# A helical minibinder against a Flectobacillus DUF1877 protein

The target was a DUF1877 family protein from Flectobacillus. Its site was largely helical, with contributions from strands and loops, and mixed aromatic and methionine side chains with several acidic ones.

Target sequence: MMVFGVKNSENIVEETDLFEQIETSENEAVDLGKEFMHLAMVLTNDVDPFSQIESIGFKSVLGISGTGEFEVGSYNVVGYLNHLQLQEVTNWLLSLSINSLEDFEQWYEKLDEEVKTTLEEFGTDSEQIYEGSFEPLLSLYQKLVEEEKAALFCLSM

Starting binder, 70 residues: MLSEEERKELAKISRTILEKIRELFKTEDEDEIERIFEELFKIYDSAPPPLKKQVKLRIVYYFAWYVASR

Computed backbone of the complex, before any changes:
Amino acid sequence: MMVFGVKNSENIVEETDLFEQIETSENEAVDLGKEFMHLAMVLTNDVDPFSQIESIGFKSVLGISGTGEFEVGSYNVVGYLNHLQLQEVTNWLLSLSINSLEDFEQWYEKLDEEVKTTLEEFGTDSEQIYEGSFEPLLSLYQKLVEEEKAALFCLSM
Amino acid sequence: MLSEEERKELAKISRTILEKIRELFKTEDEDEIERIFEELFKIYDSAPPPLKKQVKLRIVYYFAWYVASR
């Protein structure tokens, strides 16, 4: 999964320059790879994150899919957070007080055993999730919030 | 916009989708992989009309996760 910083919009589906914004967002993007679903399980504390689709934990990773899917270039846009929503998500993530891998591991150990067992079954762990998704995503969000931007959630299929 | 009954049905469908994706992660047999894809399509195709968008969303995300993990 790719997350791109884009200009804030009230109607992202109708923006005509999204392809150009995505192409020029090299310093305002993160590739979560396969860890996006693992982070969603972590931040919702649920083996099926879609049971928590309205939670701030779900929105933090997968965005809000309000108007459904649409295509931009080779990407399928599956979620969006406008600037205010991104700020809310970012403030929540910061409130977890996770500033290092050690902090993340302590928080991870408190998750339900079913969630941790499921993540292990899928071949990931707290270090891969922190380095591959949590840390780079929060870093991106802090930059985007400072620049009054929004976040676009894309699958490259 | 979904009723309580529709939300409960969606939760059951979501669990079934996740179980099929778990099967995909465990198999390398191409015939079995193709059969599981057909089952996922049938889940979407047979989903009640009010649920189809949300069922499709789950399949899209879980399938993308599987593809990214190969």

All structures and outcomes here were computed predictions, not laboratory measurements.

At the start, binder helix 1 ran past the target's Asp48, Thr118, Glu121 and Phe122. Helix 3 surrounded target Phe50 and set its own Trp65 among the target's Phe36, Met37, His38 and Met41. Each step made substitutions in the best design so far and was judged against it.

## Helix 3 around target Phe50

Step 1 changed arginine 22 to tyrosine, leucine 57 to tyrosine and arginine 58 to glutamine, and the verdict on predicted binding was strongly unfavorable. Tyr22 stayed against target Phe122 but lacked arginine's hydrogen bond to Thr118 and salt bridge to Glu121. Position 57 left target Phe50 for Ser65, while Gln58 remained on Phe50. Either loss could have mattered, and the starting design was retained.

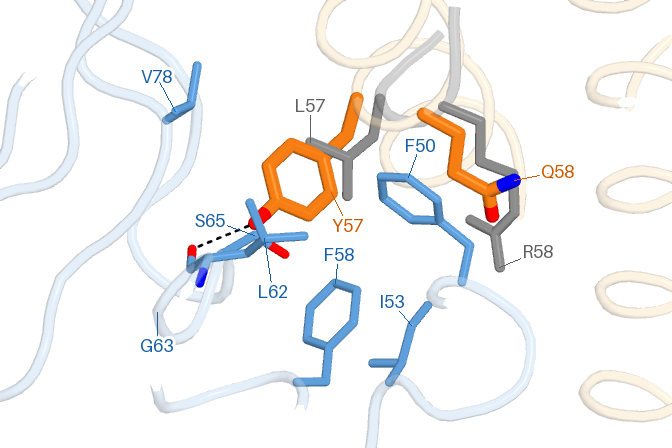
Leucine 57 to tyrosine and arginine 58 to glutamine near target Phe50 and Ser65, with old side chains gray, new ones orange and target residues blue. Dashes in these pictures mark polar contacts in a single prediction; the text counts only contacts that most of the models share.

With tyrosine 61 to asparagine in step 2, modelled binding came out stronger. Tyrosine had touched the target's Met1, Phe36, Phe50, Leu62 and Val78, hydrogen bonding to the backbone of the last two. Asparagine kept only Phe50, while binder Lys56 gained packing against target Glu69. Despite its reach, the ring may have been too bulky for the helix to settle comfortably. Asn61 was carried forward.

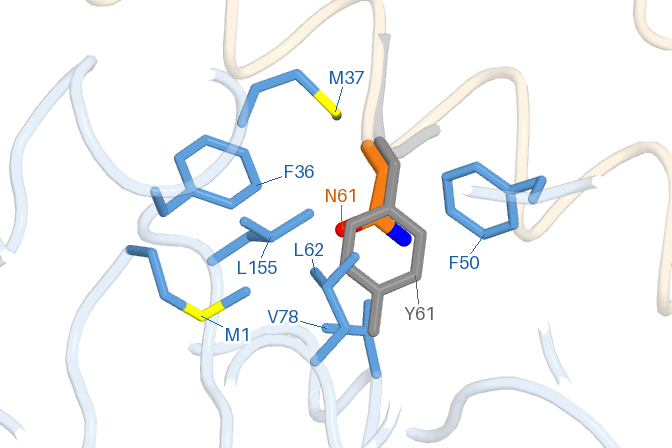
Tyrosine 61 to asparagine among target Phe36, Phe50, Leu62 and Val78.

In step 3, tyrosine 62 to methionine appeared to compromise predicted binding severely. Tyr62 had lain against target Met37 and Phe50 and hydrogen bonded to Asp48, whereas the variant could not be placed reliably. Methionine has neither ring nor hydroxyl, and this partly hydrophobic, partly acidic spot may call for both.

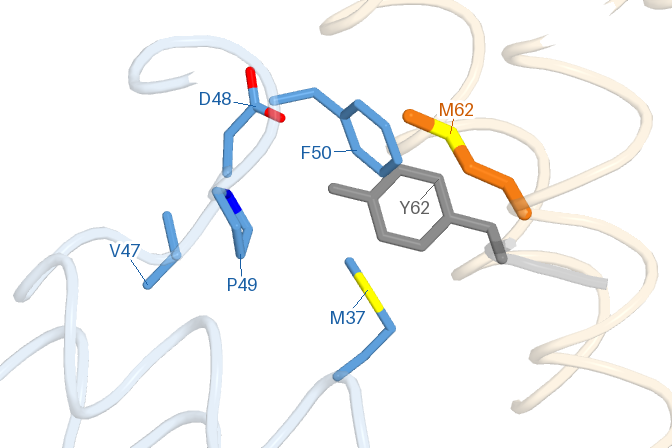
Tyrosine 62 to methionine beside target Met37, Asp48 and Phe50.

## The flanks at target Phe122 and Leu155

For arginine 22 to alanine in step 4, the computed verdict was unfavorable. Alanine still touched target Phe122 but could not hydrogen bond to Thr118. The binder shifted: its Arg15 gained a salt bridge to target Glu114, while its Lys56 and Leu57 left target Glu69 and Phe50, respectively. The losses apparently outweighed the gains, and Arg22 stayed.

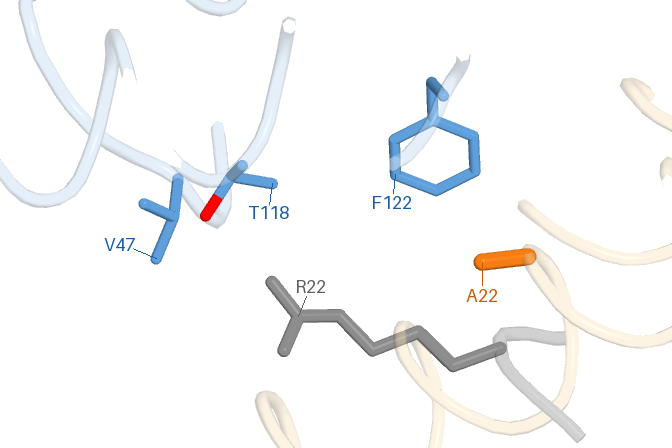
Arginine 22 to alanine near target Thr118 and Phe122.

With alanine 64 to leucine in step 5, predicted binding came out far weaker. The helix 3 alanine had rested on target Leu155, and no dependable arrangement emerged with leucine. A gap that suited a methyl group was probably too tight for a branched side chain.

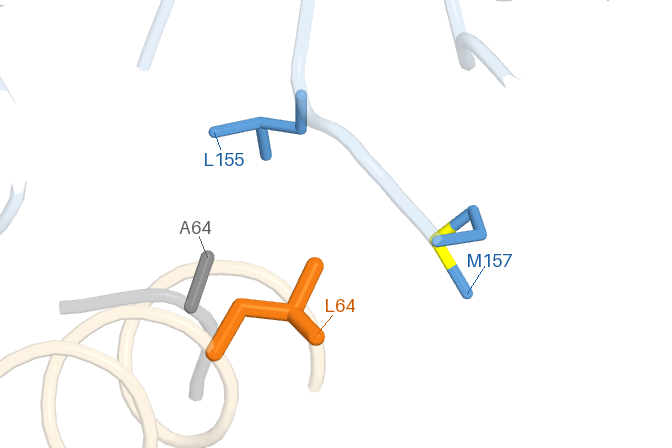
Alanine 64 to leucine beside target Leu155 and Met157.

Step 6 combined serine 14 to glutamate, arginine 22 to aspartate and alanine 68 to asparagine, which appeared to damage modelled binding badly. Ser14 and Arg22 had hydrogen bonded to target Asp48 and Thr118, and Ala68 had touched target Lys34. The variant's placement was uncertain. New carboxylates facing an acidic surface plausibly caused repulsion, though no single substitution could be blamed.

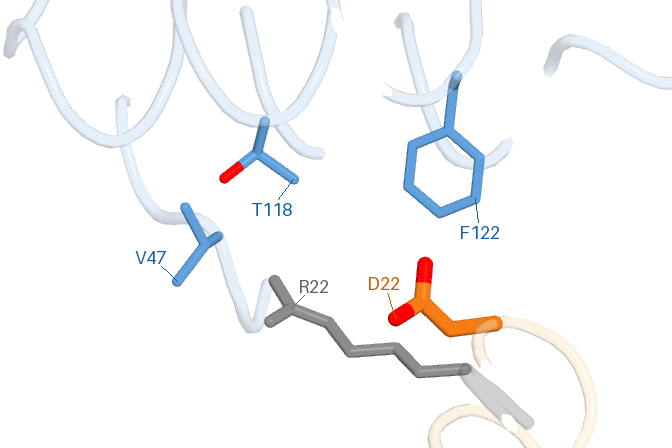
Arginine 22 to aspartate near target Thr118 and Phe122.

## The middle of helix 3

Step 7 took leucine 18 to alanine, valine 60 to isoleucine and asparagine 61 to histidine, and the binding prediction was strongly unfavorable. Ala18 still met target Asp48, position 60 moved from target Leu155 to Glu69, and His61 reached beyond target Phe50 to Leu62 and Val78. Binder Leu57 lost Phe50, suggesting that added bulk disturbed the seating of helix 3.

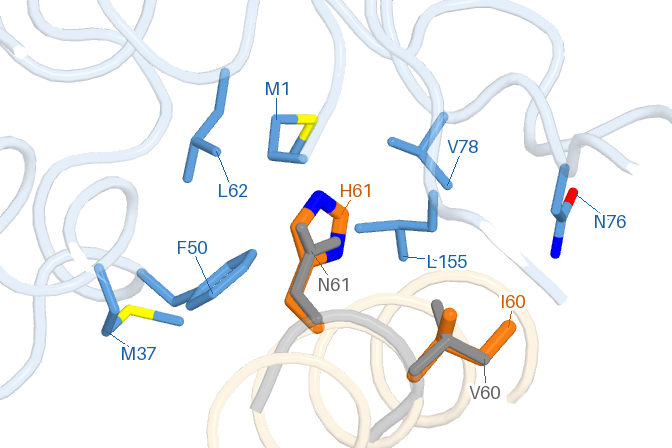
Asparagine 61 to histidine and valine 60 to isoleucine near target Phe50, Leu62, Val78 and Leu155.

With glutamine 54 to lysine in step 8, computed binding was far weaker. Glutamine had only grazed target Ile53 and Ser65, yet the lysine variant had no trustworthy fit. Such light contacts did not explain the drop.

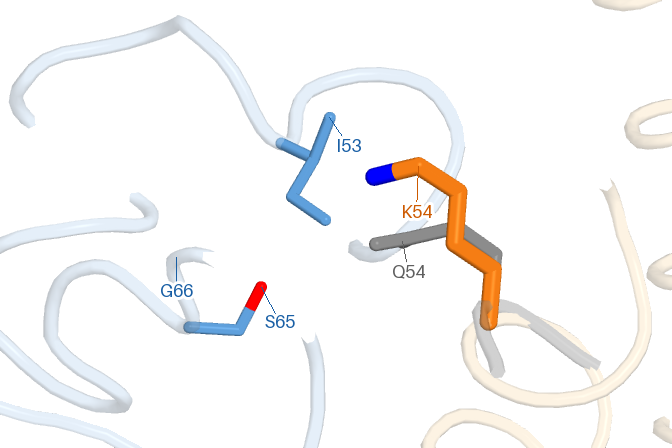
Glutamine 54 to lysine, laid onto the earlier design's pose, near target Ile53 and Ser65.

In step 9, arginine 58 to lysine appeared to weaken predicted binding sharply. Lysine kept the contact with target Phe50 and formed a salt bridge to Asp48, while binder Leu18 lost Asp48. Charge alone seemed insufficient, perhaps because arginine's flat guanidinium group fitted better beside the aromatic ring. The step 2 design remained the best so far.

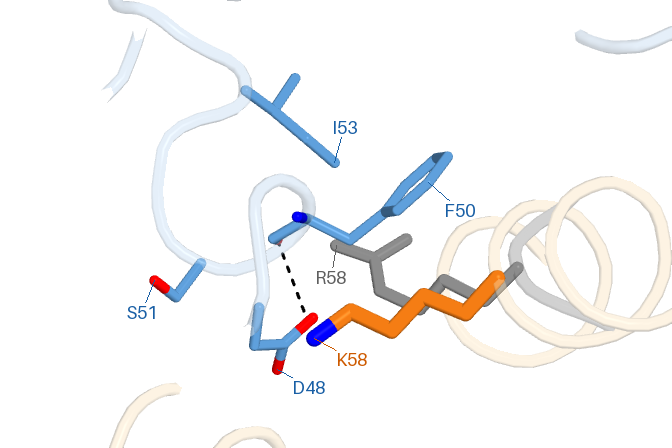
Arginine 58 to lysine beside target Asp48 and Phe50.

## Helix 1 and the neighboring helix 2

Step 10 changed alanine 11 to histidine, lysine 20 to tyrosine and arginine 22 to alanine, and the verdict on modelled binding was favorable. His11 hydrogen bonded to target Glu114, where alanine had made no lasting contact. Position 20 had no steady partner before or after, and Ala22 kept target Phe122 but gave up Thr118.

The binder shifted, so that its Arg15 paired with target Glu114, its Leu18 moved from target Asp48 to the more hydrophobic Phe122, and its Lys56 left target Glu69. Since Ala22 alone had fared worse, the gain presumably needed one or both companions, with His11 the more visible candidate. All three were carried forward.

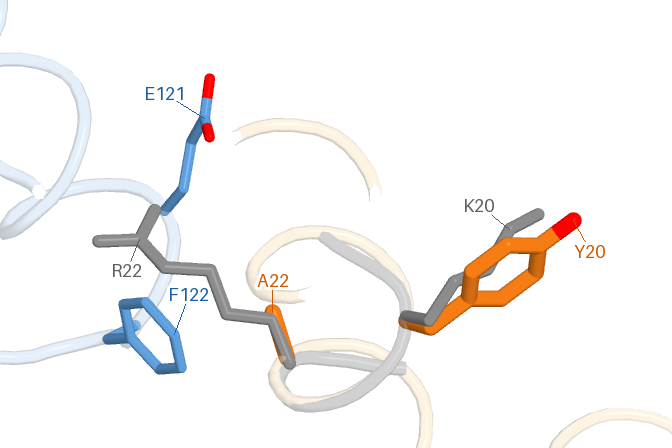
Arginine 22 to alanine and lysine 20 to tyrosine, with the old binder laid onto the new pose and target Glu121 and Phe122 drawn.

With isoleucine 43 to valine in step 11, predicted binding came out about equal to the best design so far. Neither side chain engaged the target steadily from helix 2, and trimming one carbon seemed tolerated. Ile43 was retained.

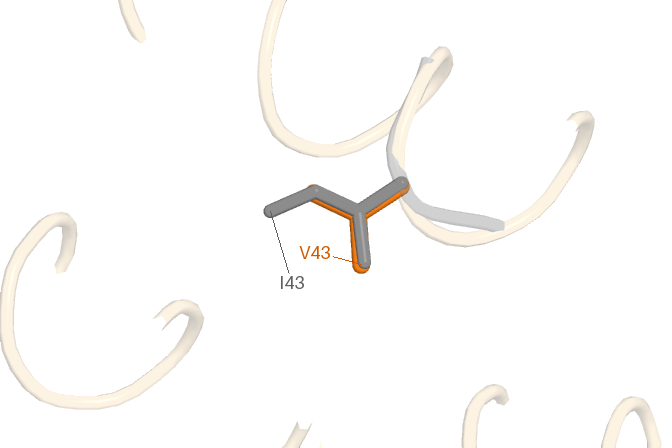
Isoleucine 43 to valine, with no target residue close enough to draw.

In step 12, leucine 18 to histidine, phenylalanine 25 to tryptophan and alanine 68 to serine appeared to compromise computed binding heavily. Leu18 and Phe25 had both leaned on target Phe122, and Ala68 on target Leu155. No convincing complex emerged afterwards. Added polarity or the larger ring may have spoiled these nonpolar contacts.

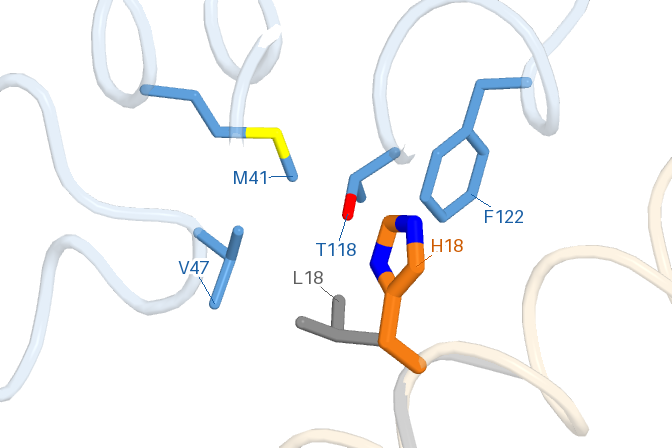
Leucine 18 to histidine, laid onto the earlier design's pose, near target Met41, Val47 and Phe122.

For isoleucine 36 to leucine in step 13, the predicted verdict was strongly unfavorable. This helix 2 residue had no persistent target contact, yet the variant could not be positioned with confidence. The interface offered no explanation, although altered packing within the binder was possible.

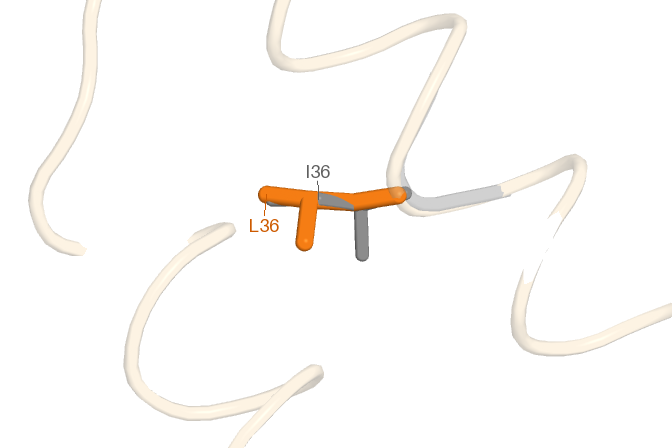
Isoleucine 36 to leucine, laid onto the earlier design's pose, with no target residue close enough to draw.

With alanine 22 to leucine, lysine 26 to proline and serine 69 to lysine in step 14, modelled binding came out far weaker. Ala22 had touched target Phe122, Lys26 had brushed target Glu121, and Ser69 had sat against target Lys34. The new arrangement was unresolved. Crowding at 22, a proline distorting helix 1 or repulsion between lysines could each have contributed.

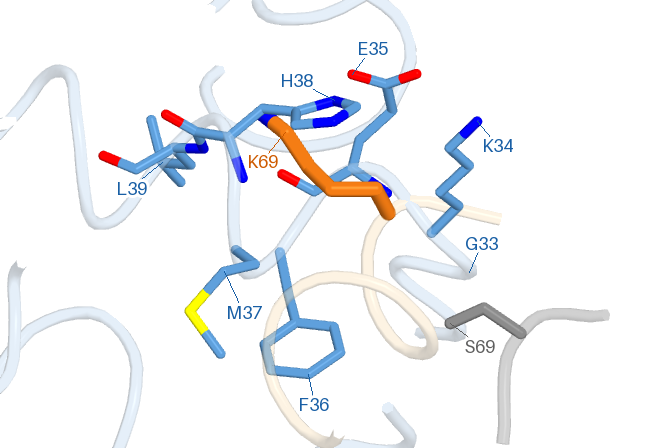
Serine 69 to lysine, laid onto the earlier design's pose, near target Lys34, Glu35 and His38.

## The patches at target Leu62 and Glu114

In step 15, alanine 22 to arginine, asparagine 61 to histidine and alanine 64 to glycine appeared to reduce predicted binding. Arg22 regained target Thr118 and Glu121, His61 added target Leu62 and Val78, and position 64 stayed in marginal contact. However, the binder shifted, separating its His11 from target Glu114 and its Leu18 from target Phe122. The two sets of helix 1 contacts may have competed, and glycine may have loosened helix 3.

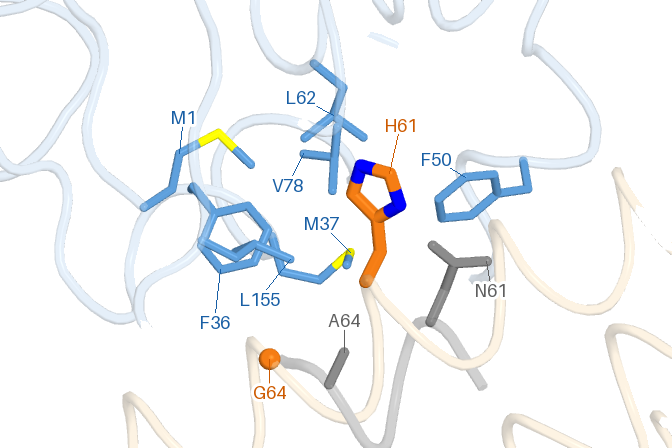
Asparagine 61 to histidine and alanine 64 to glycine near target Phe50, Leu62, Val78 and Leu155.

Step 16 changed histidine 11 to alanine, lysine 53 to proline and asparagine 61 to histidine, and the computed verdict was unfavorable. Ala11 lost the bond to target Glu114, position 53 still had no regular partner, and His61 added target Leu62 and Leu155. Binder Ser14 and Arg58 lost contacts with target Asp48. Gains elsewhere, including a salt bridge from binder Lys26 to target Glu121, apparently did not compensate.

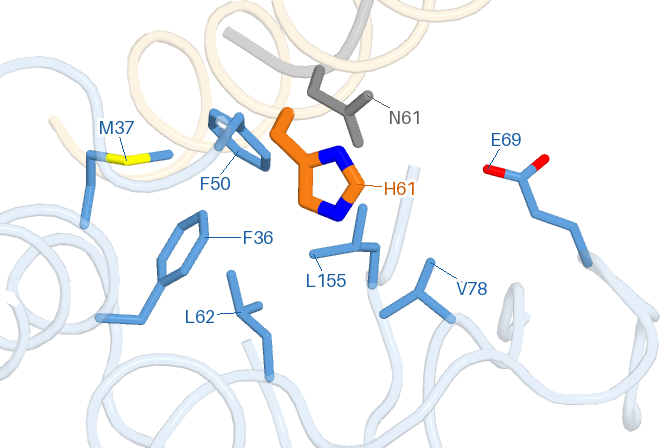
Asparagine 61 to histidine among target Phe50, Leu62 and Leu155.

With histidine 11 to leucine in step 17, predicted binding came out far weaker. Leucine could not hydrogen bond to target Glu114 and only skimmed Asp46, Val47 and Asp48, while binder Val67 lost target Met157. This lone substitution suggested that the acidic surroundings suited a hydrogen bond donor better than a hydrocarbon.

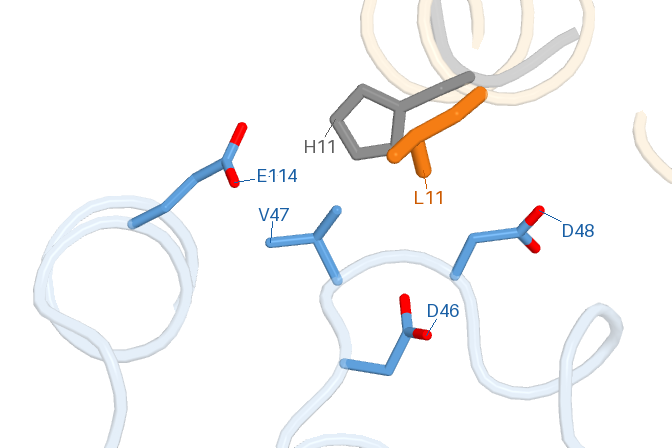
Histidine 11 to leucine near target Asp46, Asp48 and Glu114.

## The interface as a whole

The best design overall came from step 10 and carried His11, Tyr20, Ala22 and Asn61. It was predicted to bind far better than the start, with a confidently modelled interface.

Final sequence: MLSEEERKELHKISRTILEYIAELFKTEDEDEIERIFEELFKIYDSAPPPLKKQVKLRIVNYFAWYVASR

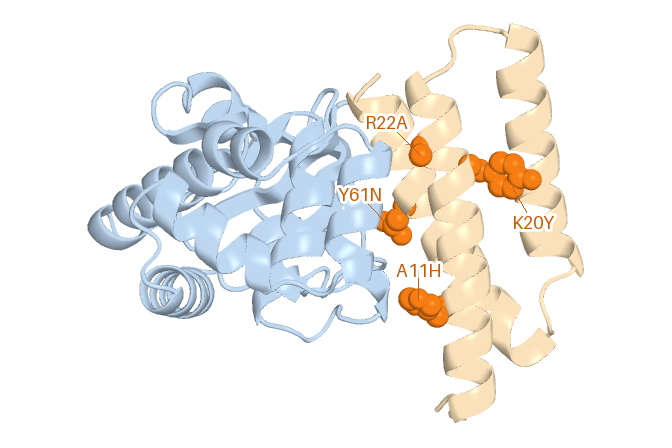
The final complex, with the target pale blue, the binder pale orange and side chains that differ from the start as orange spheres.

On helix 1, the predictions favored polar or basic partners for the target's acids: His11 and Arg15 at Glu114, and Ser14 at Asp48. Nonpolar Leu18, Ala22 and Phe25 covered target Phe122, although Ala22 was favored only alongside His11 and Tyr20.

On helix 3, they favored Leu57, Arg58, a compact Asn61 and aromatic Tyr62 around target Phe50, with Arg58 and Tyr62 also bonding to target Asp48. Binder Trp65 spanned the target's Met37, His38 and Phe122 but was never varied.

The predictions disfavored leucine at binder positions 11 and 64, tyrosine at 61 and methionine at 62. Histidine at 61 and acids at 14 and 22 also fared poorly, though only tested in combinations. Lysine at 54 or 58 and leucine at 36 carried large predicted costs, so even peripheral or conservative substitutions called for caution.